# Reading a nanobody interface on the spore protein Tlp

The target is small, acid-soluble spore protein Tlp from Bacillales: MSNQPQHNSGEHQAKIKKMEQMITDTLDNVDKTEDAMKHAESAAQIEALKEENANRLESVEDARREIEEERSFL

The starting binder is a nanobody (VHH): EVQLVESGGGLVQPGGSLTLSCAASGFTFSDYIMAWYRQAPGKKRELVAAIFSSGLTLYMDSVKGRFTISRDNAKNSVYLQMNSLRAEDTAVYYCARHPHSRGVGISWGQGTLVTVSS

Numbering runs sequentially along each chain, with no antibody scheme. Every structure and binding verdict here comes from computation, not measurement.

The site is helical. Target Ile23, Leu27, Val30, Leu57, Val60 and Ile67 supply nonpolar surface, among charged residues such as Glu20, Asp31, Glu34, Arg64 and Glu68. The nanobody meets it with two loops, CDR2 and CDR3, and with its framework. There, Tyr37 and Trp108 rest against target Asp31, Arg45 forms a salt bridge to the same aspartate, and Leu47 covers target Thr24 and Leu27. Each candidate is made from and compared with the current lead, initially the starting design.

## The CDR2 and CDR3 contact patches

The first candidate is A50G+F52Y+P99Y. Binder Ala50 grazes target Leu27, Phe52 lies against target Ile23, Val60 and Arg64, and Pro99 meets target Leu57. The calculation strongly disfavors the combination and yields no reliable pose. A hydroxyl at 52 may suit those partly nonpolar surroundings poorly, but the other substitutions could equally be responsible.

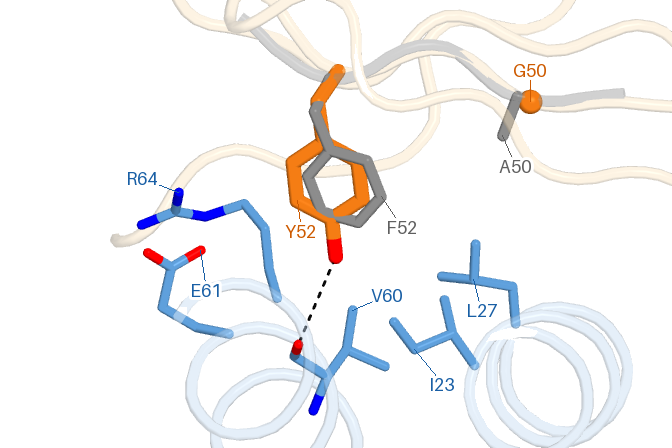
F52Y and A50G near target Ile23, Leu27, Val60 and Arg64, with old side chains gray, new ones orange and target residues blue. Dashes in these pictures mark polar contacts in a single prediction; the text counts only contacts that most of the models share.

In L58R+R102F+G105N, binder Leu58 starts against target Glu20 and Ile23, Arg102 pairs with target Glu51, and Gly105 skims target Glu34. The result is a large predicted loss, with no dependable placement of the binder. Charging a nonpolar contact and removing a salt bridge are both plausible costs.

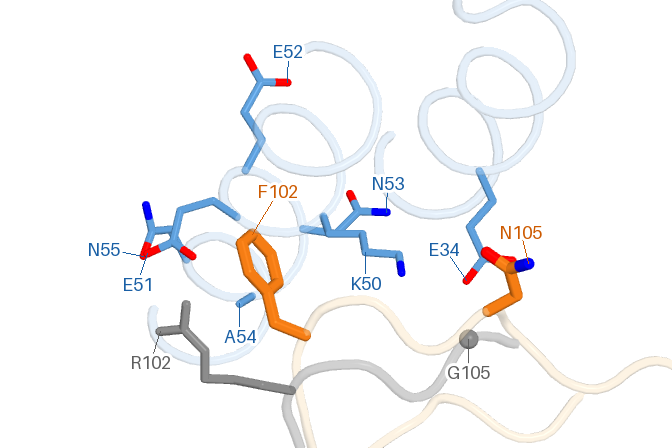
R102F and G105N laid onto the earlier pose, near target Glu34, Lys50 and Glu51.

L58F+R102Q also replaces the leucine on target Glu20 and Ile23 and the arginine paired with target Glu51. Predicted binding is far weaker, and the new contacts are uncertain. Phenylalanine stays hydrophobic but may be too bulky, while glutamine cannot form the ion pair.

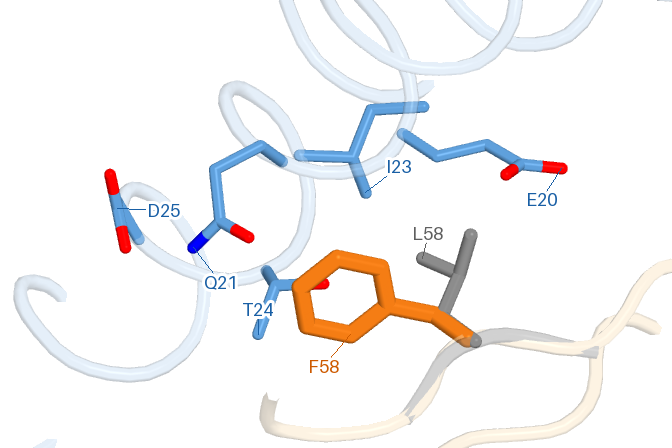
L58F overlaid on the earlier pose beside target Glu20, Ile23 and Thr24.

Next comes S54I+Y59V. Binder Ser54 hydrogen-bonds to target Glu68, and Tyr59 only brushes target Thr24. The pair is computed to be highly unfavorable, and no convincing complex emerges. Isoleucine has no hydroxyl to offer this charged patch, though losing the tyrosine might also disturb the nanobody itself.

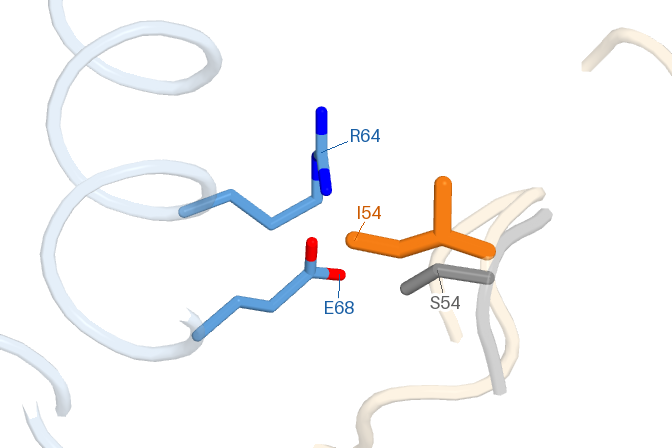
S54I placed on the earlier pose, with target Arg64 and Glu68.

## CDR2 along target Ile23, Arg64 and Ile67

F52L+L56T+L58A shortens three binder side chains: Phe52 on target Ile23, Val60 and Arg64, Leu56 on target Arg64 and Ile67, and Leu58 on target Glu20 and Ile23. This is expected to reduce affinity. Leu52 loses target Val60 and Thr56 loses target Arg64, while Ala58 keeps its partners and binder Ile33 gains contact with target Leu27. Thinner packing across the loop probably explains the decline, with no single substitution isolated.

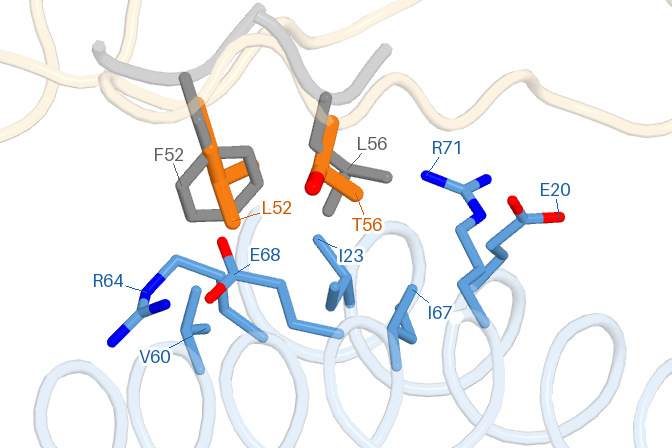
F52L and L56T among target Ile23, Val60, Arg64 and Ile67.

F52Y+L56G changes the same binder phenylalanine and the leucine spanning target Arg64 and Ile67. The predicted loss is large, and the pose is unresolved. Both candidates carrying Tyr52 fare badly, which casts suspicion on it, but glycine also removes a packing side chain and may loosen the loop.

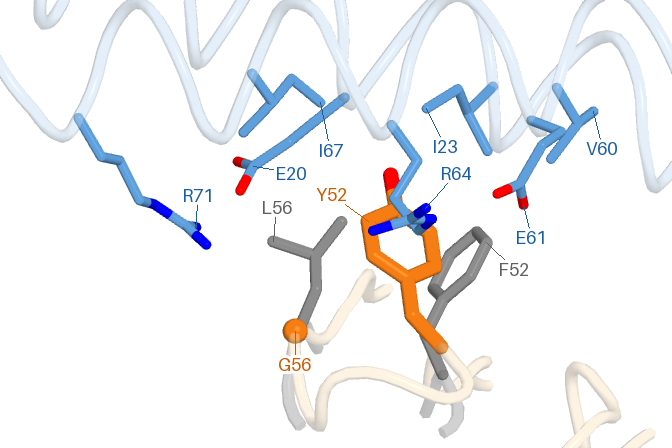
F52Y and L56G facing target Ile23, Val60, Arg64 and Ile67.

A50M+F52G enlarges the binder alanine beside target Leu27 and deletes the ring lying on target Ile23, Val60 and Arg64. It is heavily disfavored by the calculation, leaving no trustworthy contacts to inspect. Methionine may crowd its surroundings, or simply fail to fill the space the ring leaves.

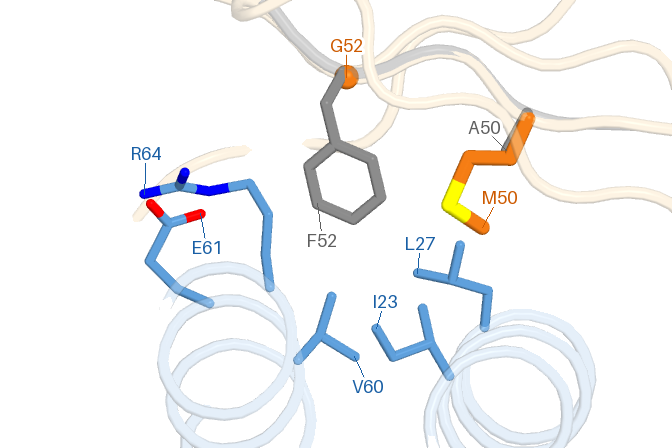
F52G and A50M superimposed on the earlier pose, near target Ile23, Leu27, Val60 and Arg64.

## The loops around target Leu27, Glu34 and Arg64

With Y59H+H98L, the binder changes Tyr59, in glancing contact with target Thr24, and His98, which sits against target Leu27. Predicted binding is weaker. No reliable pose results, so contacts cannot explain it. Leucine against leucine is chemically reasonable, and the trouble could lie in its shape or at position 59.

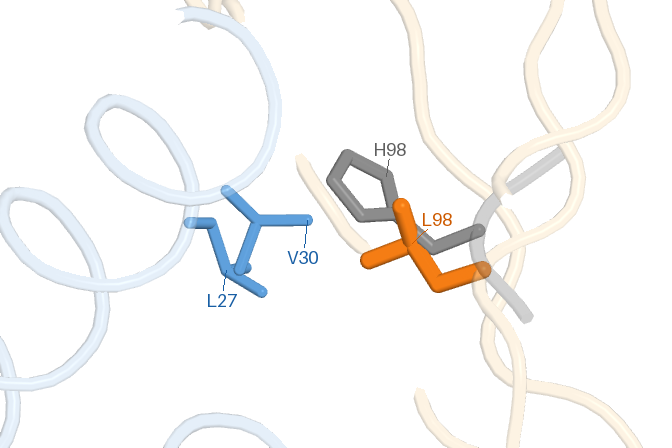
H98L beside target Leu27 and Val30.

L56D+I106V involves both loops. Binder Leu56 touches target Arg64 and Ile67, while Ile106 lies across target Val30, Asp31 and Glu34, its backbone hydrogen-bonding to that glutamate. The pair is expected to reduce affinity sharply, and the geometry is uncertain. Aspartate is probably a poor partner for target Ile67, and valine may leave a gap.

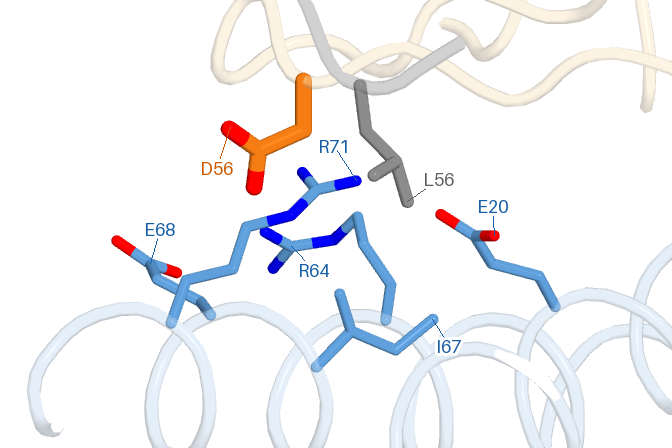
L56D near target Arg64, Ile67, Glu68 and Arg71.

P99V+R102Y+I106D replaces the proline on target Leu57, the arginine bridging to target Glu51, and the isoleucine across target Val30, Asp31 and Glu34. It is computed to be very unfavorable, with no settled pose. Placing a carboxylate beside two target acids is a likely cost, although the other substitutions may contribute.

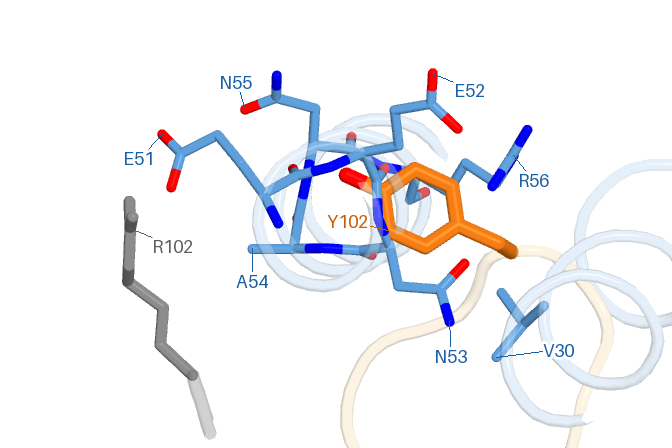
R102Y laid onto the earlier pose, near target Glu51, Ala54 and Asn55.

In S54D+H100S+V104D, binder Ser54 begins hydrogen-bonded to target Glu68, while His100 and Val104 have no lasting contact. The calculation favors this candidate, and it becomes the current lead with all three substitutions. Asp54 forms a salt bridge with target Arg64, which binder Leu56 stops packing against. Ser100 and Asp104 only graze target Leu57 and Glu34, respectively. The new ion pair is the most plausible source of the gain, but it is not tested alone.

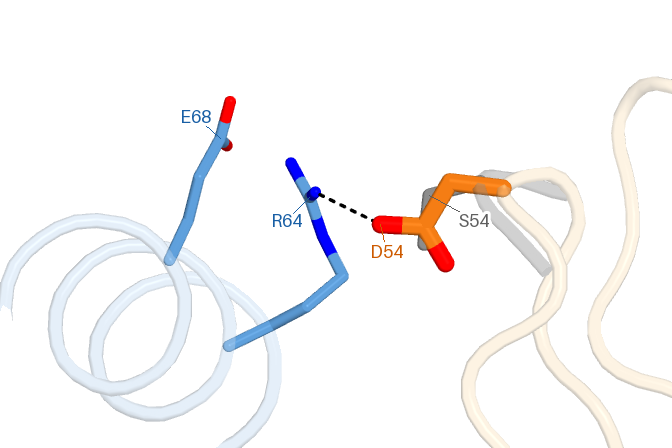
S54D with target Arg64 and Glu68.

## The surface around target Leu57 and Val60

P99I+S101W alters binder Pro99, which in this lead touches target Val30 and Leu57, and Ser101, which skims that leucine. Predicted binding is essentially unchanged, so neither substitution is kept. Ile99 retains the proline's partners and adds target Asn53, while Trp101 still hardly reaches target Leu57. The extra bulk seems to find little useful surface.

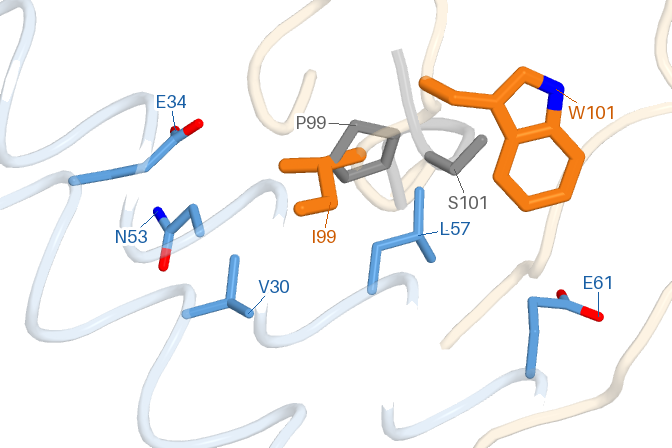
P99I and S101W near target Val30, Asn53 and Leu57.

F52R+S100T exchanges the ring on target Ile23, Val60 and Arg64 and the serine at the edge of target Leu57. A large predicted loss follows, and the binder cannot be placed with confidence. Arginine would bring positive charge onto nonpolar surface beside target Arg64, making it the likelier cause.

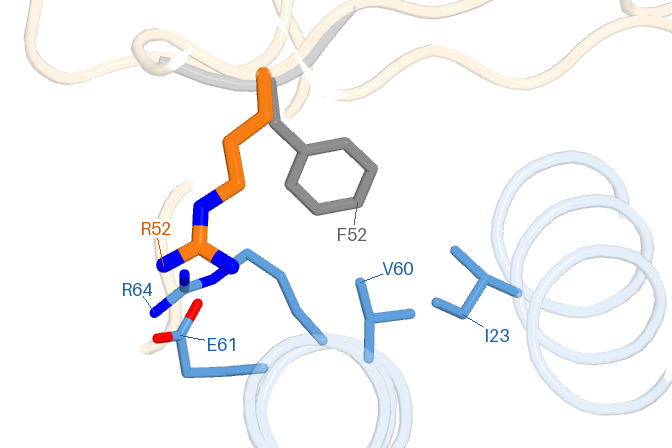
F52R overlaid on the earlier pose, with target Ile23, Val60, Glu61 and Arg64.

## The loops across target Leu27, Glu34 and Leu57

H98I+G105R replaces binder His98, now against target Leu27 and Val30, and Gly105, which just reaches target Glu34. The pair is expected to enhance affinity, and both substitutions join the current lead. Ile98 keeps target Leu27 but not Val30, Arg105 lies against target Glu34, and binder Leu56 regains target Arg64. A more hydrophobic partner for the leucine and a positive side chain along the glutamate may both help, apparently outweighing the nearness of Arg105 to target Lys50.

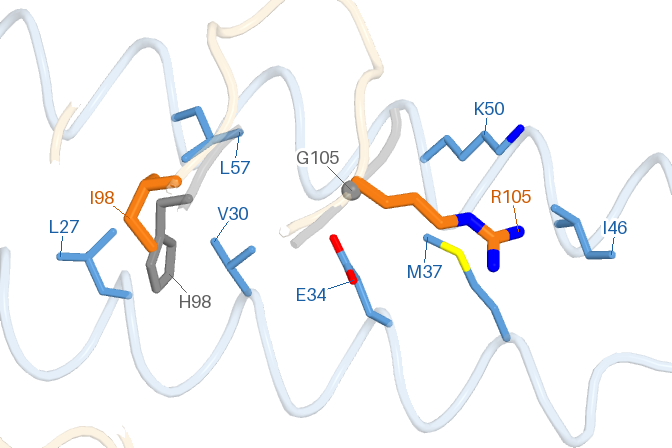
G105R and H98I with target Leu27, Val30, Glu34 and Lys50.

For F52L+S100E, binder Phe52 again starts on target Ile23, Val60 and Arg64, and Ser100 brushes target Leu57. Predicted binding is stronger, making this the current lead. Leu52 packs only against target Arg64, and Glu100 remains marginal. Binder Leu47 also loses target Leu27, and binder Leu56 loses target Arg64, so the contacts do not explain the gain. F52L appeared earlier in a disfavored candidate, which suggests that the accompanying substitutions or the background matter.

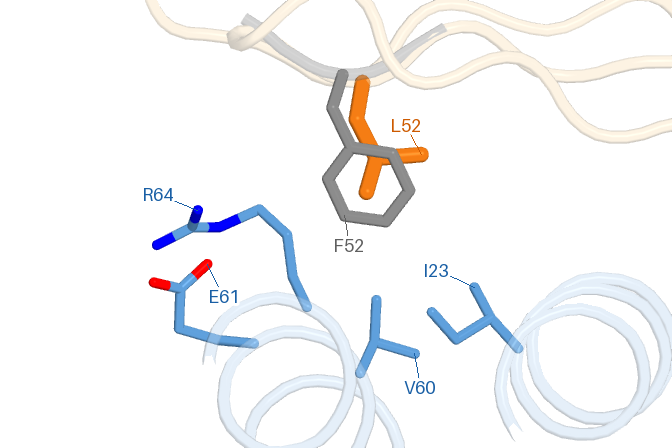
F52L near target Ile23, Val60, Glu61 and Arg64.

P99G+R105S trims the proline on target Leu57 and the arginine along target Glu34, near Lys50. The calculation strongly disfavors it. Gly99 and Ser105 retain only slight contact with target Leu57 and Glu34. Binder Ser101 also loses its packing against target Leu57, and the backbone of binder Arg45 loses a hydrogen bond to target Lys32. Smaller side chains and a more flexible CDR3 probably loosen the wider interface.

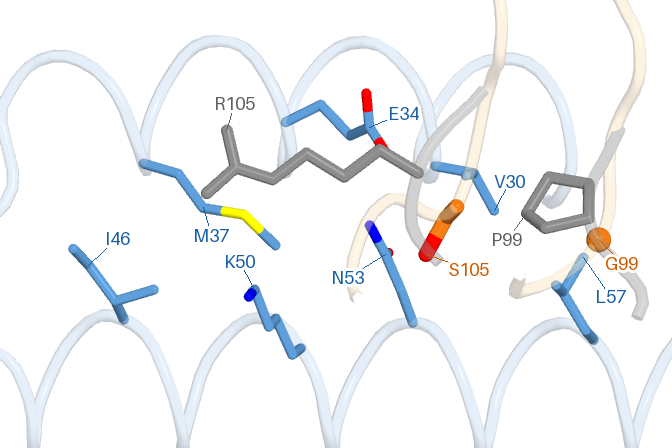
R105S and P99G with target Glu34, Lys50 and Leu57.

## Target Glu20 and the Asp31–Glu34 patch

L52E+L58Y+I106K replaces three aliphatic binder residues: Leu52 on target Arg64, Leu58 on target Glu20 and Ile23, and Ile106 on target Val30, Asp31 and Glu34. Predicted binding is much weaker, with no credible pose. The new charges look complementary to their neighbors, but may not repay the lost nonpolar packing, and tyrosine may fit poorly at 58.

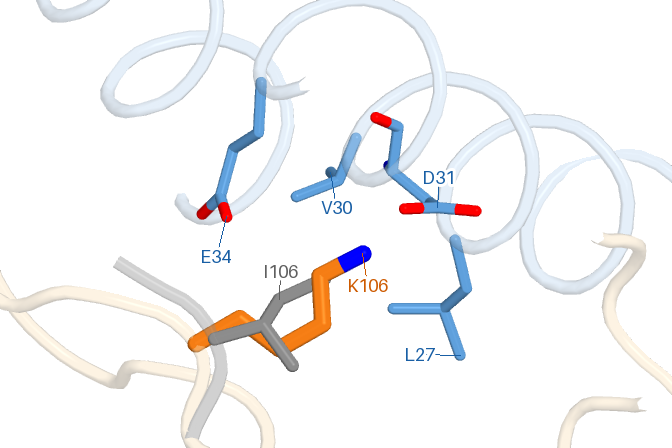
I106K superimposed on the earlier pose, near target Val30, Asp31 and Glu34.

L58H+I106E changes the leucine against target Glu20 and Ile23 and the isoleucine across target Val30, Asp31 and Glu34. It is computed to be strongly unfavorable, and its contacts cannot be read reliably. Glutamate probably repels the target acids, while histidine is a more polar partner for target Ile23.

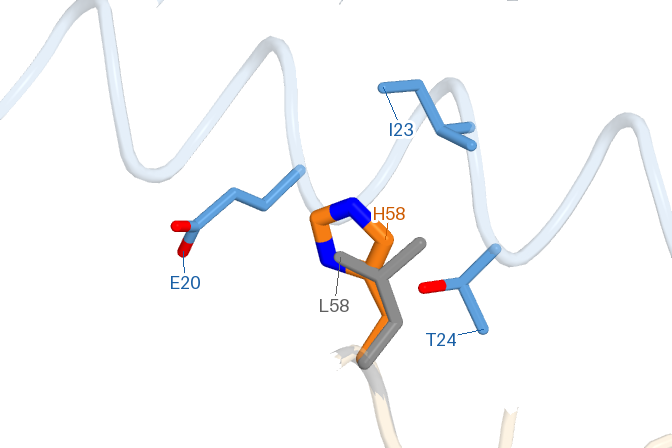
L58H placed on the earlier pose beside target Glu20, Ile23 and Thr24.

## The whole interface

The best design carries F52L+S54D+H98I+H100E+V104D+G105R, and its predicted binding is far stronger than that of the starting nanobody.

Its sequence is: EVQLVESGGGLVQPGGSLTLSCAASGFTFSDYIMAWYRQAPGKKRELVAAILSDGLTLYMDSVKGRFTISRDNAKNSVYLQMNSLRAEDTAVYYCARIPESRGDRISWGQGTLVTVSS

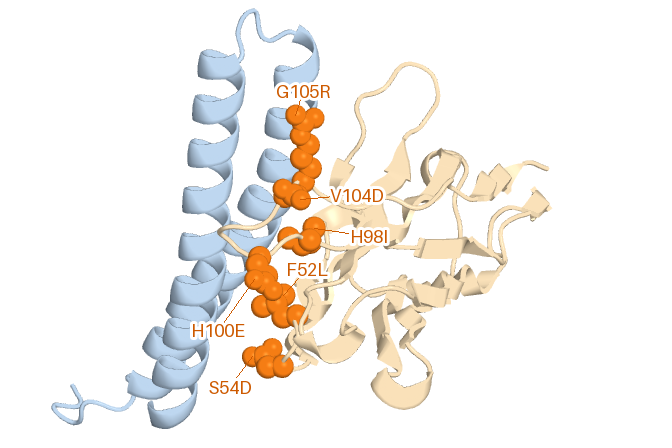
The final complex, with the target pale blue, the binder pale orange and side chains that differ from the start as orange spheres.

The predictions favor a binder that combines aliphatic packing with a few well-placed charges. In the modelled complex, framework Tyr37, Arg45 and Trp108 gather around target Asp31, and binder Leu47 meets target Thr24 and Asp28. These positions are never varied, so their importance is inferred from contacts alone.

In the binder's loops, the favored arrangement has Leu58 on target Glu20 and Ile23, Ile98 on target Leu27, and Ile106 across target Val30, Asp31 and Glu34. Proline or isoleucine at 99 covers target Leu57, and leucine or phenylalanine serves at 52 beside target Arg64. For charge, the predictions favor designs with Asp54 paired to target Arg64 and Arg105 along target Glu34, even though each has a like charge nearby. Binder Glu100 and Asp104 make little direct contact, so their contribution is unclear.

The calculation disfavors candidates that put a charge at binder position 106, a charge, tyrosine or glycine at 52, a ring or arginine at 58, or glycine in place of the side chains at 56 and 99. Every one of those substitutions is tested in combination, so the recurring patterns deserve more trust than any single case.